A minibinder for a DUF835 domain-containing protein

The chemical problem at this site was to cover a greasy patch while satisfying the polar groups around it. Two prolines and an isoleucine offered a nonpolar surface, with tryptophans, lysines and an arginine nearby. The target was a DUF835 domain-containing protein from Candidatus Methanomassiliicoccus intestinalis. The effect of each mutation was inferred from computer models, so neither structures nor outcomes were measured.

Target sequence: MTLRCDTKIYLFEEKKPWNTNIAVRNEINNGKRILYVSKVPLPILKSQLDAPDHLINLKWFSARPEPDCVSPLNVEALSRTIKEFISHGPNGVIVLNGIDVMSNWTYFSKIYATLQNIKQIVSQNDHTLIITIDPTSIDARKLHLLETLVDKIVSKKSKSI

Starting binder: SIIDKILEIFKEVKKVADDDDLSEQEKYEKQLKILKENLGSIFSEKKIIDILAIFYDKDDVDEQRTALKKVLQ

Modelled complex:
């Protein structure tokens, strides 16, 4: 009997999402569906990814009431966005670039509880979650909580994981 | 050189980035406007977005210079 660990929760610790975007482009080339929720404006993110529109679903962490925005004040909207994406098929990849932005607007305990729920949903549906963050953009306690949440940490100084 | 001009414009772009009274959309719109006003007669809107993407990707002037050389080939 072969058991596969389906926990695919990553934390990428990097000043800019360089290795995150390499990983995303590789998954796009493998035909994976992408949800990318980002603090970076969508025209900029689209330029950085340089990928076909039909494979990527881009959302922006912004308080604007636009349909492609997810308010950093509204952790429930983030959860709904992720659940909706997962409902459209298996083996998707979800990228979150903006936990530091959310932490400016919402208590981190609420964000962390939401991420724990998202981790469960992602793992139960054989999806992959990448959290990408500048490790200097949040305090060390918050960073440690994120590090304990995930299955694998990818950092500039250590690629052993 | 045109790269030196762009790097000088990036100082104005950075002042917008550092303005905590602006939303991320307002920052982007103002940054794009600054670049279009200074470079719009030289470069297409797509190229201007690619130039601005370098500012978003790189903080270091030497890295920005290297990336600008590649984008402007």
């Amino acid at each position: 009997m072969t058991l596969r660990c389906d926990t695919k929760i990553y934390l990428f610790e990097e000043k800019k999402p360089w290795n995150t975007n390499i990983a995303v482009r590789n998954e796009i080339n493998n035909g994976k569906r992408i949800l990318y929720v980002s603090k970076v404006p969508l025209p900029i993110l689209k330029s950085q990814l340089d990928a076909p529109d039909h494979l990527i679903n881009l959302k922006w962490f912004s308080a604007r009431p636009e349909p492609d925005c997810v308010s950093p004040l509204n952790v429930e909207a983030l959860s709904r966005t992720i659940k909706e994406f997962i409902s459209h098929g298996p083996n998707g990849v979800i990228v979150l670039n903006g936990i530091d932005v959310m932490s400016n607007w919402t208590y981190f305990s609420k964000i962390y509880a939401t991420l724990q729920n998202i981790k469960q949903i992602v793992s139960q549906n054989d999806h992959t979650l990448i959290i990408t963050i500048d490790p200097t953009s949040i305090d060390a306690r918050k960073l440690h909580l994120l590090e304990t949440l995930v299955d694998k940490i990818v950092s500039k100084k250590s690629k052993s994981i | 050189s045109i790269i030196d001009k762009i790097l000088e414009i990036f100082k104005e772009v950075k002042k917008v980035a550092d303005d905590d009274d602006l939303s991320e959309q307002e920052k982007y719109e103002k940054q794009l406007k600054i670049l279009k006003e200074n470079l719009g007669s030289i470069f297409s809107e797509k190229k201007i977005i690619d130039i601005l993407a370098i500012f978003y990707d790189k903080d270091d002037v030497d890295e920005q210079r290297t990336a600008l050389k590649k984008v402007l080939q």

The binder used mainly its second and third helices. Its Y28, I49, L52, A53 and Y56 together covered target P41, P43 and I44. On one flank, binder E24 and Q25 lay against target W60; on the other, binder D57 and D59 met target K15, K16 and W18. Each round was compared with the reference, the best design up to that point.

Round 1. Y28W with D59E scored below the reference. In the binder's second helix, tryptophan kept the tyrosine's contacts with target P41, P43 and I44 and also reached W60. In the loop after the third helix, glutamate still touched target K15 and K16 but lacked the aspartate's salt bridges. Losing these may have outweighed the broader ring, though the mutations were not separated.

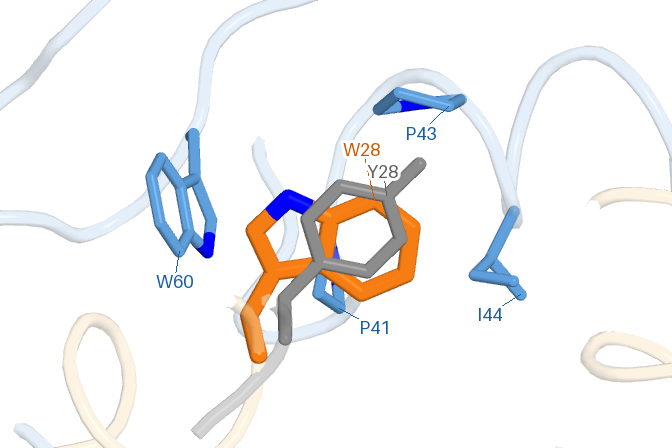
Y28W beside target P41, P43, I44 and W60, with the old side chain gray, the new one orange and target residues blue. Dashes in these pictures mark polar contacts in a single prediction; the discussion ignores those that don't recur across predictions.

Round 2. For D59W alone, the predicted effect was negative. The binder gave up its salt bridges to target K15 and K16 for packing against K16 and W18. A neutral ring was apparently a poor substitute for a carboxylate beside two lysines.

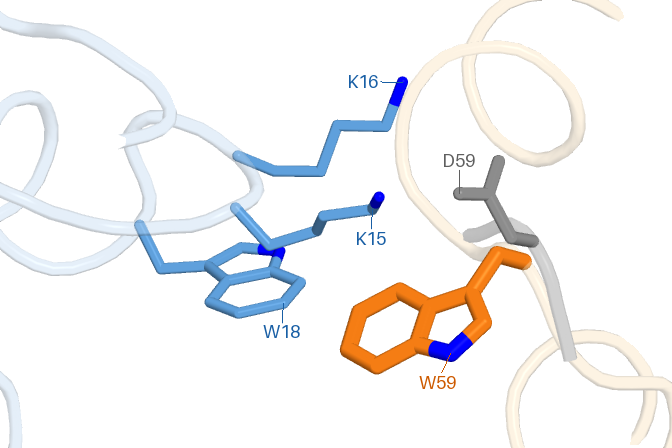
D59W with target K15, K16 and W18.

Round 3. Y28F together with D59W also came in below the reference. The binder could no longer be placed reliably. Since D59W alone had kept a defined pose, removing the hydroxyl of binder Y28 may have added to the trouble, although that group had shown no hydrogen bond to the target.

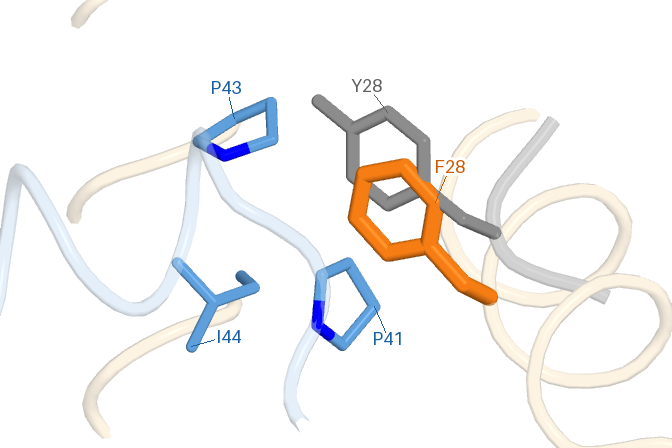
Y28F with target P41, P43 and I44.

Round 4. A53D had a strongly negative predicted effect. The alanine, in the binder's third helix, had rested on target I44, and the variant had no dependable pose. Aspartate would probably have pressed a charge against hydrocarbon, with little room for water.

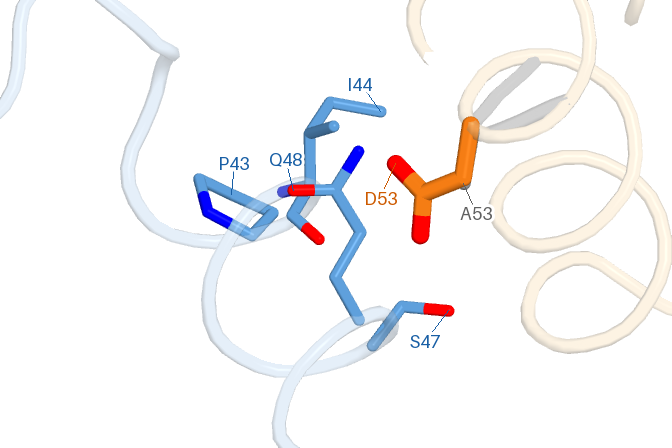
A53D laid onto the earlier design's pose, with target P43, I44, S47 and Q48.

Round 5. E24V and D57H together scored below the reference. Binder E24 had leaned on target W60, while D57, ending the third helix, had made two hydrogen bonds with W18, one involving backbone. Both flanks changed and the pose became uncertain, so neither mutation could be singled out.

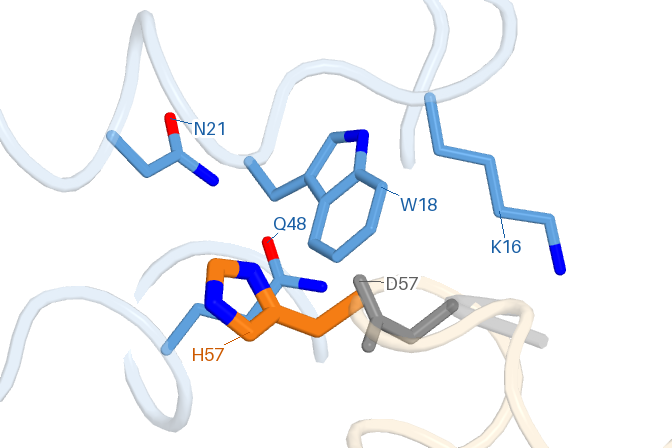
D57H with target K16, W18, N21 and Q48.

Round 6. Q25L left the prediction essentially unchanged and was not kept. Leucine, in the binder's second helix, lay against target W60 and R64 just as glutamine had. Extra hydrophobicity seemed to buy nothing there.

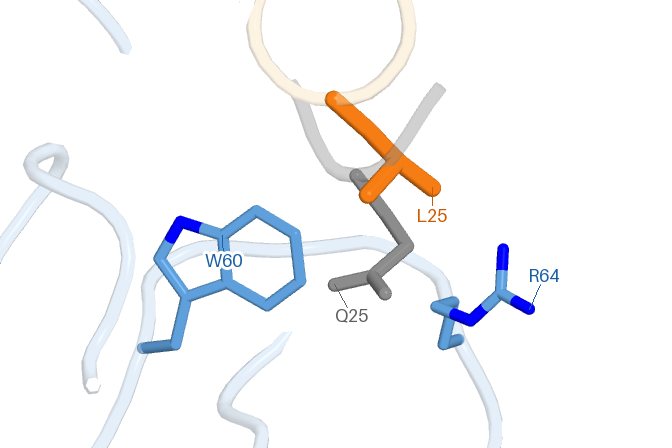
Q25L with target W60 and R64.

Round 7. With D57V, the predicted effect was negative. No trustworthy pose emerged. Valine cannot hydrogen bond through its side chain, as the binder's aspartate could with target W18, and its branched shape suits helices poorly; either might have mattered.

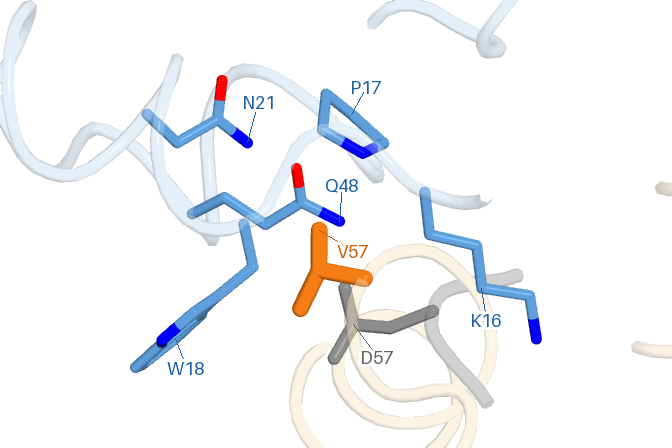
D57V with target K16, P17, W18, N21 and Q48.

Round 8. A53F fell far below the reference. The model could not settle on a placement for the binder. With both a ring and an acid faring badly, the likely shared problem was size: the space against target I44 seemed to fit little more than a methyl group.

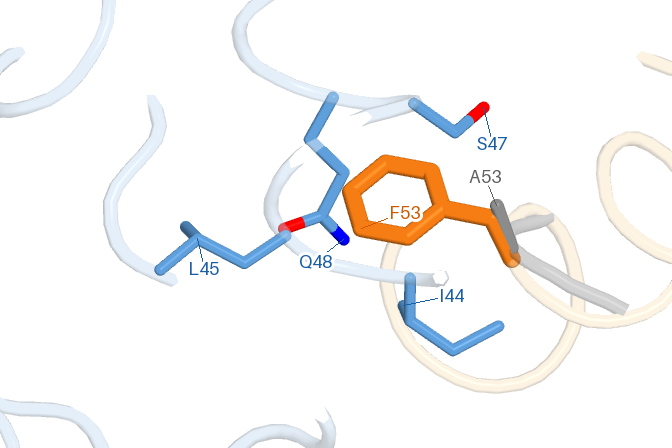
A53F laid onto the earlier design's pose, with target I44, L45, S47 and Q48.

Round 9. E24P with Y56W scored about level with the reference, and neither was retained. At binder position 24, contact shifted from target W60 to P41. In the third helix, tryptophan preserved the tyrosine's backbone hydrogen bond to target K16 and its packing on P41 and I44, and added V40. The larger ring appeared tolerable, though opposing effects could have cancelled.

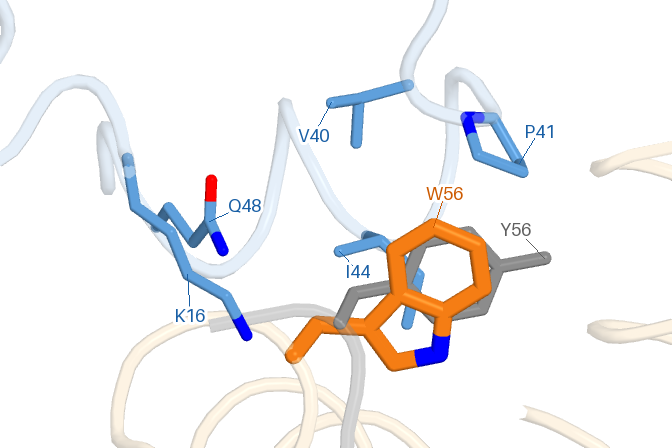
Y56W with target K16, V40, P41, I44 and Q48.

Round 10. S23D with K58H scored far above the reference and replaced it. In the loop before the binder's second helix, serine had only grazed target R64, whereas aspartate formed a salt bridge with it. Binder position 58 just brushed target W18, before and after. Next door, binder D57 gained packing and a hydrogen bond with target Q48. The new charge pair was an attractive explanation, but neither mutation was tested alone.

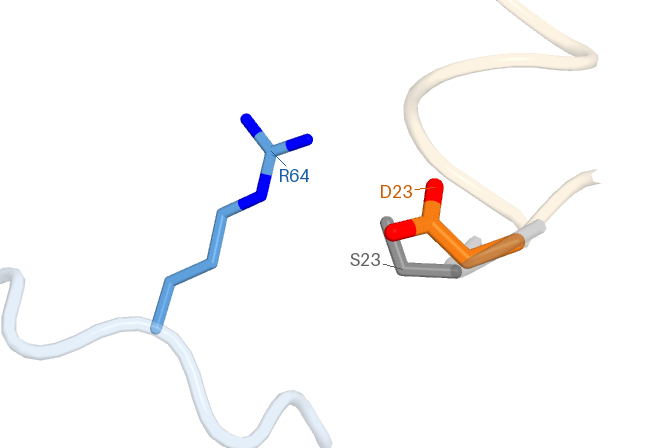
S23D with target R64.

Round 11. The predicted effect of E26R with D57E was strongly negative. Binder position 26, in the second helix, lost its faint contact with target R64. The longer acid at 57 reached target R25 for a salt bridge and lay against W18, but gave up the hydrogen bonds to W18 and Q48. Although binder A53 gained a backbone hydrogen bond to Q48, D23 lost its salt bridge to R64, and Y56 and D59 lost their bonds to K16. One new charge pair apparently could not offset disruption on both flanks, whichever mutation caused it.

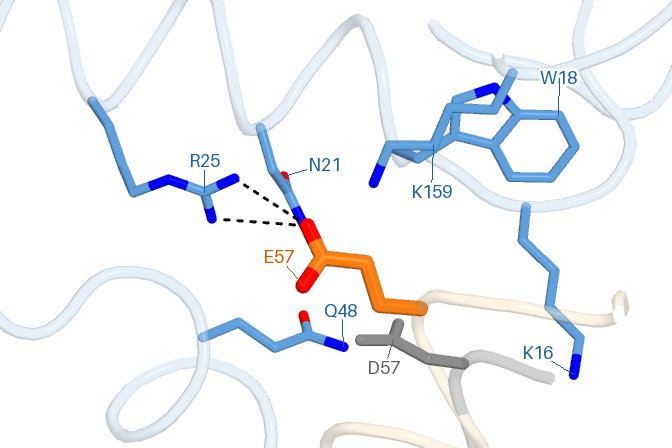
D57E with target K16, W18, N21, R25, Q48 and K159.

Round 12. Y56Q landed far below the reference. The binder's tyrosine had covered target P41 and I44, and with glutamine the pose was unreliable. Given that tryptophan had kept those contacts, a broad aromatic face was probably what this position needed.

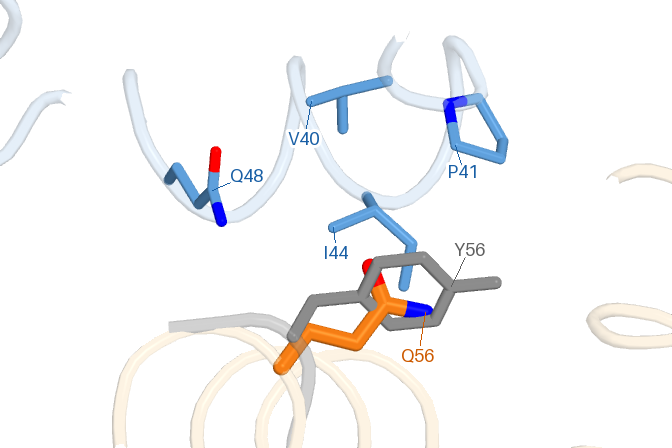
Y56Q with target V40, P41, I44 and Q48.

Round 13. For Q25H the predicted effect was positive, and this variant became the reference. The binder's histidine stayed against target W60 and R64 and added both packing and a hydrogen bond with S62. A flat, polar ring could plausibly serve both roles, whereas leucine had offered only packing.

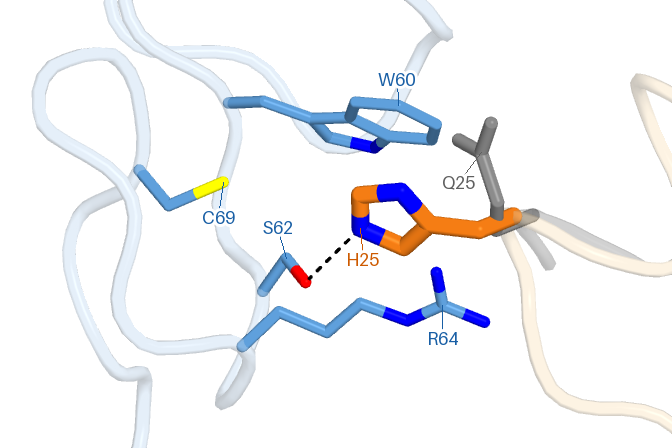
Q25H with target W60, S62, R64 and C69.

Round 14. H58M with E63L scored below the reference. Methionine in the binder's loop skimmed target K16 and W18 as histidine had, while leucine in its fourth helix lost the glutamate's slight touch on W18. Across the interface, binder H25 no longer packed against target S62. These small shifts did not clearly explain the result.

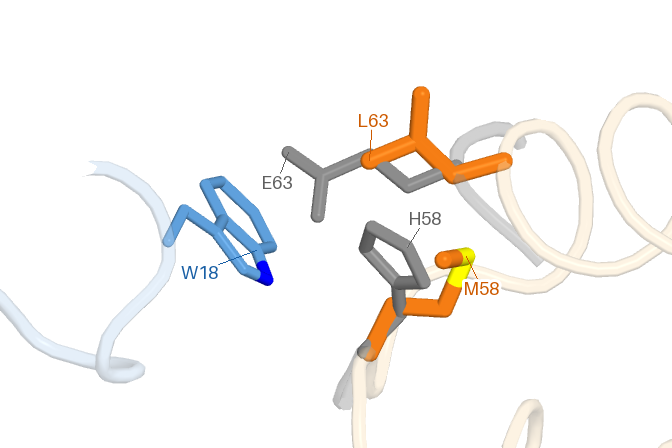
H58M and E63L with target W18.

Round 15. D21N made no appreciable difference to the prediction and was set aside. This binder loop position had no lasting contact with the target as either acid or amide, consistent with its charge mattering little.

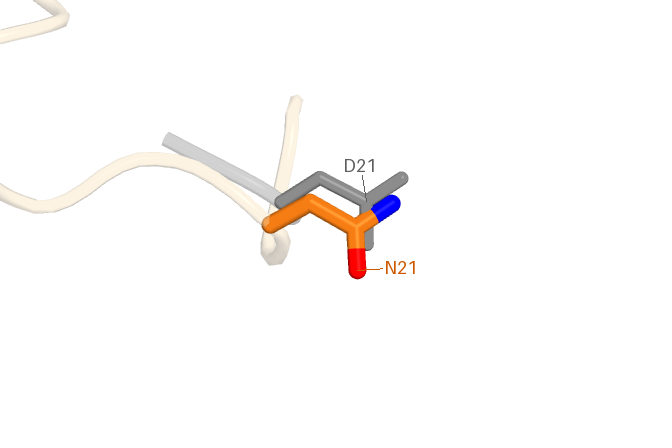
D21N, with no target residue close enough to draw.

Round 16. Y28N produced a large negative predicted effect. Of target P41, P43 and I44, the binder's asparagine reached only P41. Binder A53 also came away from I44, and H25 stopped packing on S62, although H58 settled against W18. The tyrosine ring seemed both to cover the patch and to keep its neighbours seated.

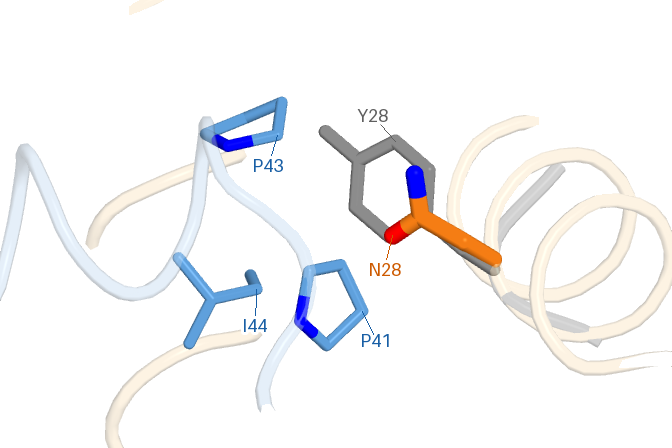
Y28N with target P41, P43 and I44.

Round 17. I42E scored roughly the same as the reference and was not adopted. Neither side chain at this position in the binder's second helix engaged the target steadily, which probably explained the indifference.

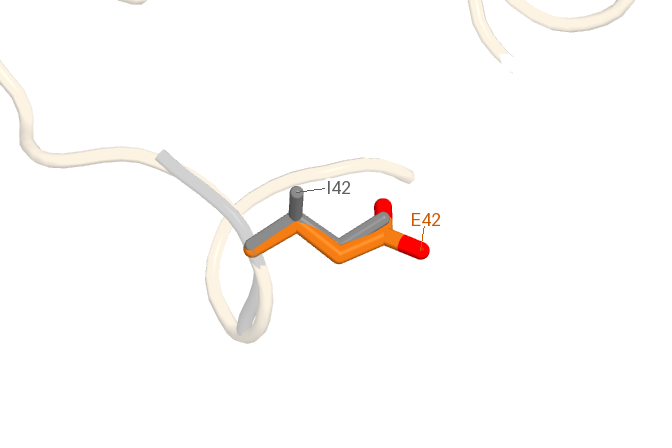
I42E, with no target residue close enough to draw.

The best design overall was that of round 13, carrying S23D, Q25H and K58H. It scored far above the start, and its interface was predicted with confidence.

Final binder: SIIDKILEIFKEVKKVADDDDLDEHEKYEKQLKILKENLGSIFSEKKIIDILAIFYDHDDVDEQRTALKKVLQ

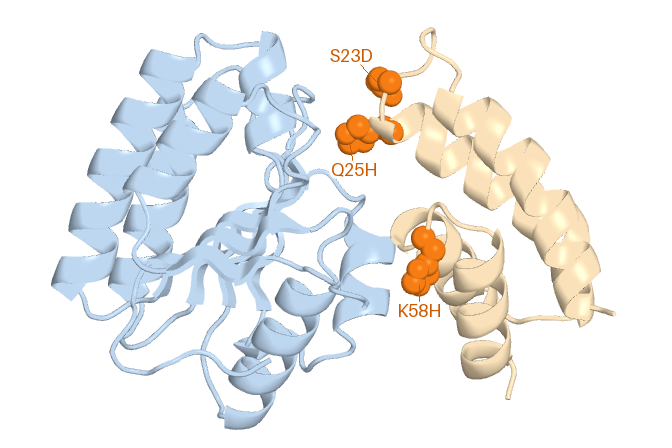
The whole final complex, with the target pale blue, the binder pale orange and side chains that differ from the start as orange spheres.

What did this target want? Over its P41, P43 and I44, the predictions favored aromatic rings at binder positions 28 and 56, both tyrosines in the best design, and a small alanine at 53. Binder I49 and L52 completed that nonpolar cover and D50 hydrogen bonded to target S47, though these were never varied.

Around the patch, the predictions favored well-placed polar groups: binder H25 against target W60, S62 and R64, D57 at W18 and Q48, and D59 between K15 and K16. They also favored D23, facing target R64, introduced jointly with H58. They disfavored bulk or charge at 53, smaller polar side chains at 28 or 56, and every variant that replaced the aspartate at 57 or 59, even with glutamate, although the glutamates were tried only alongside other mutations.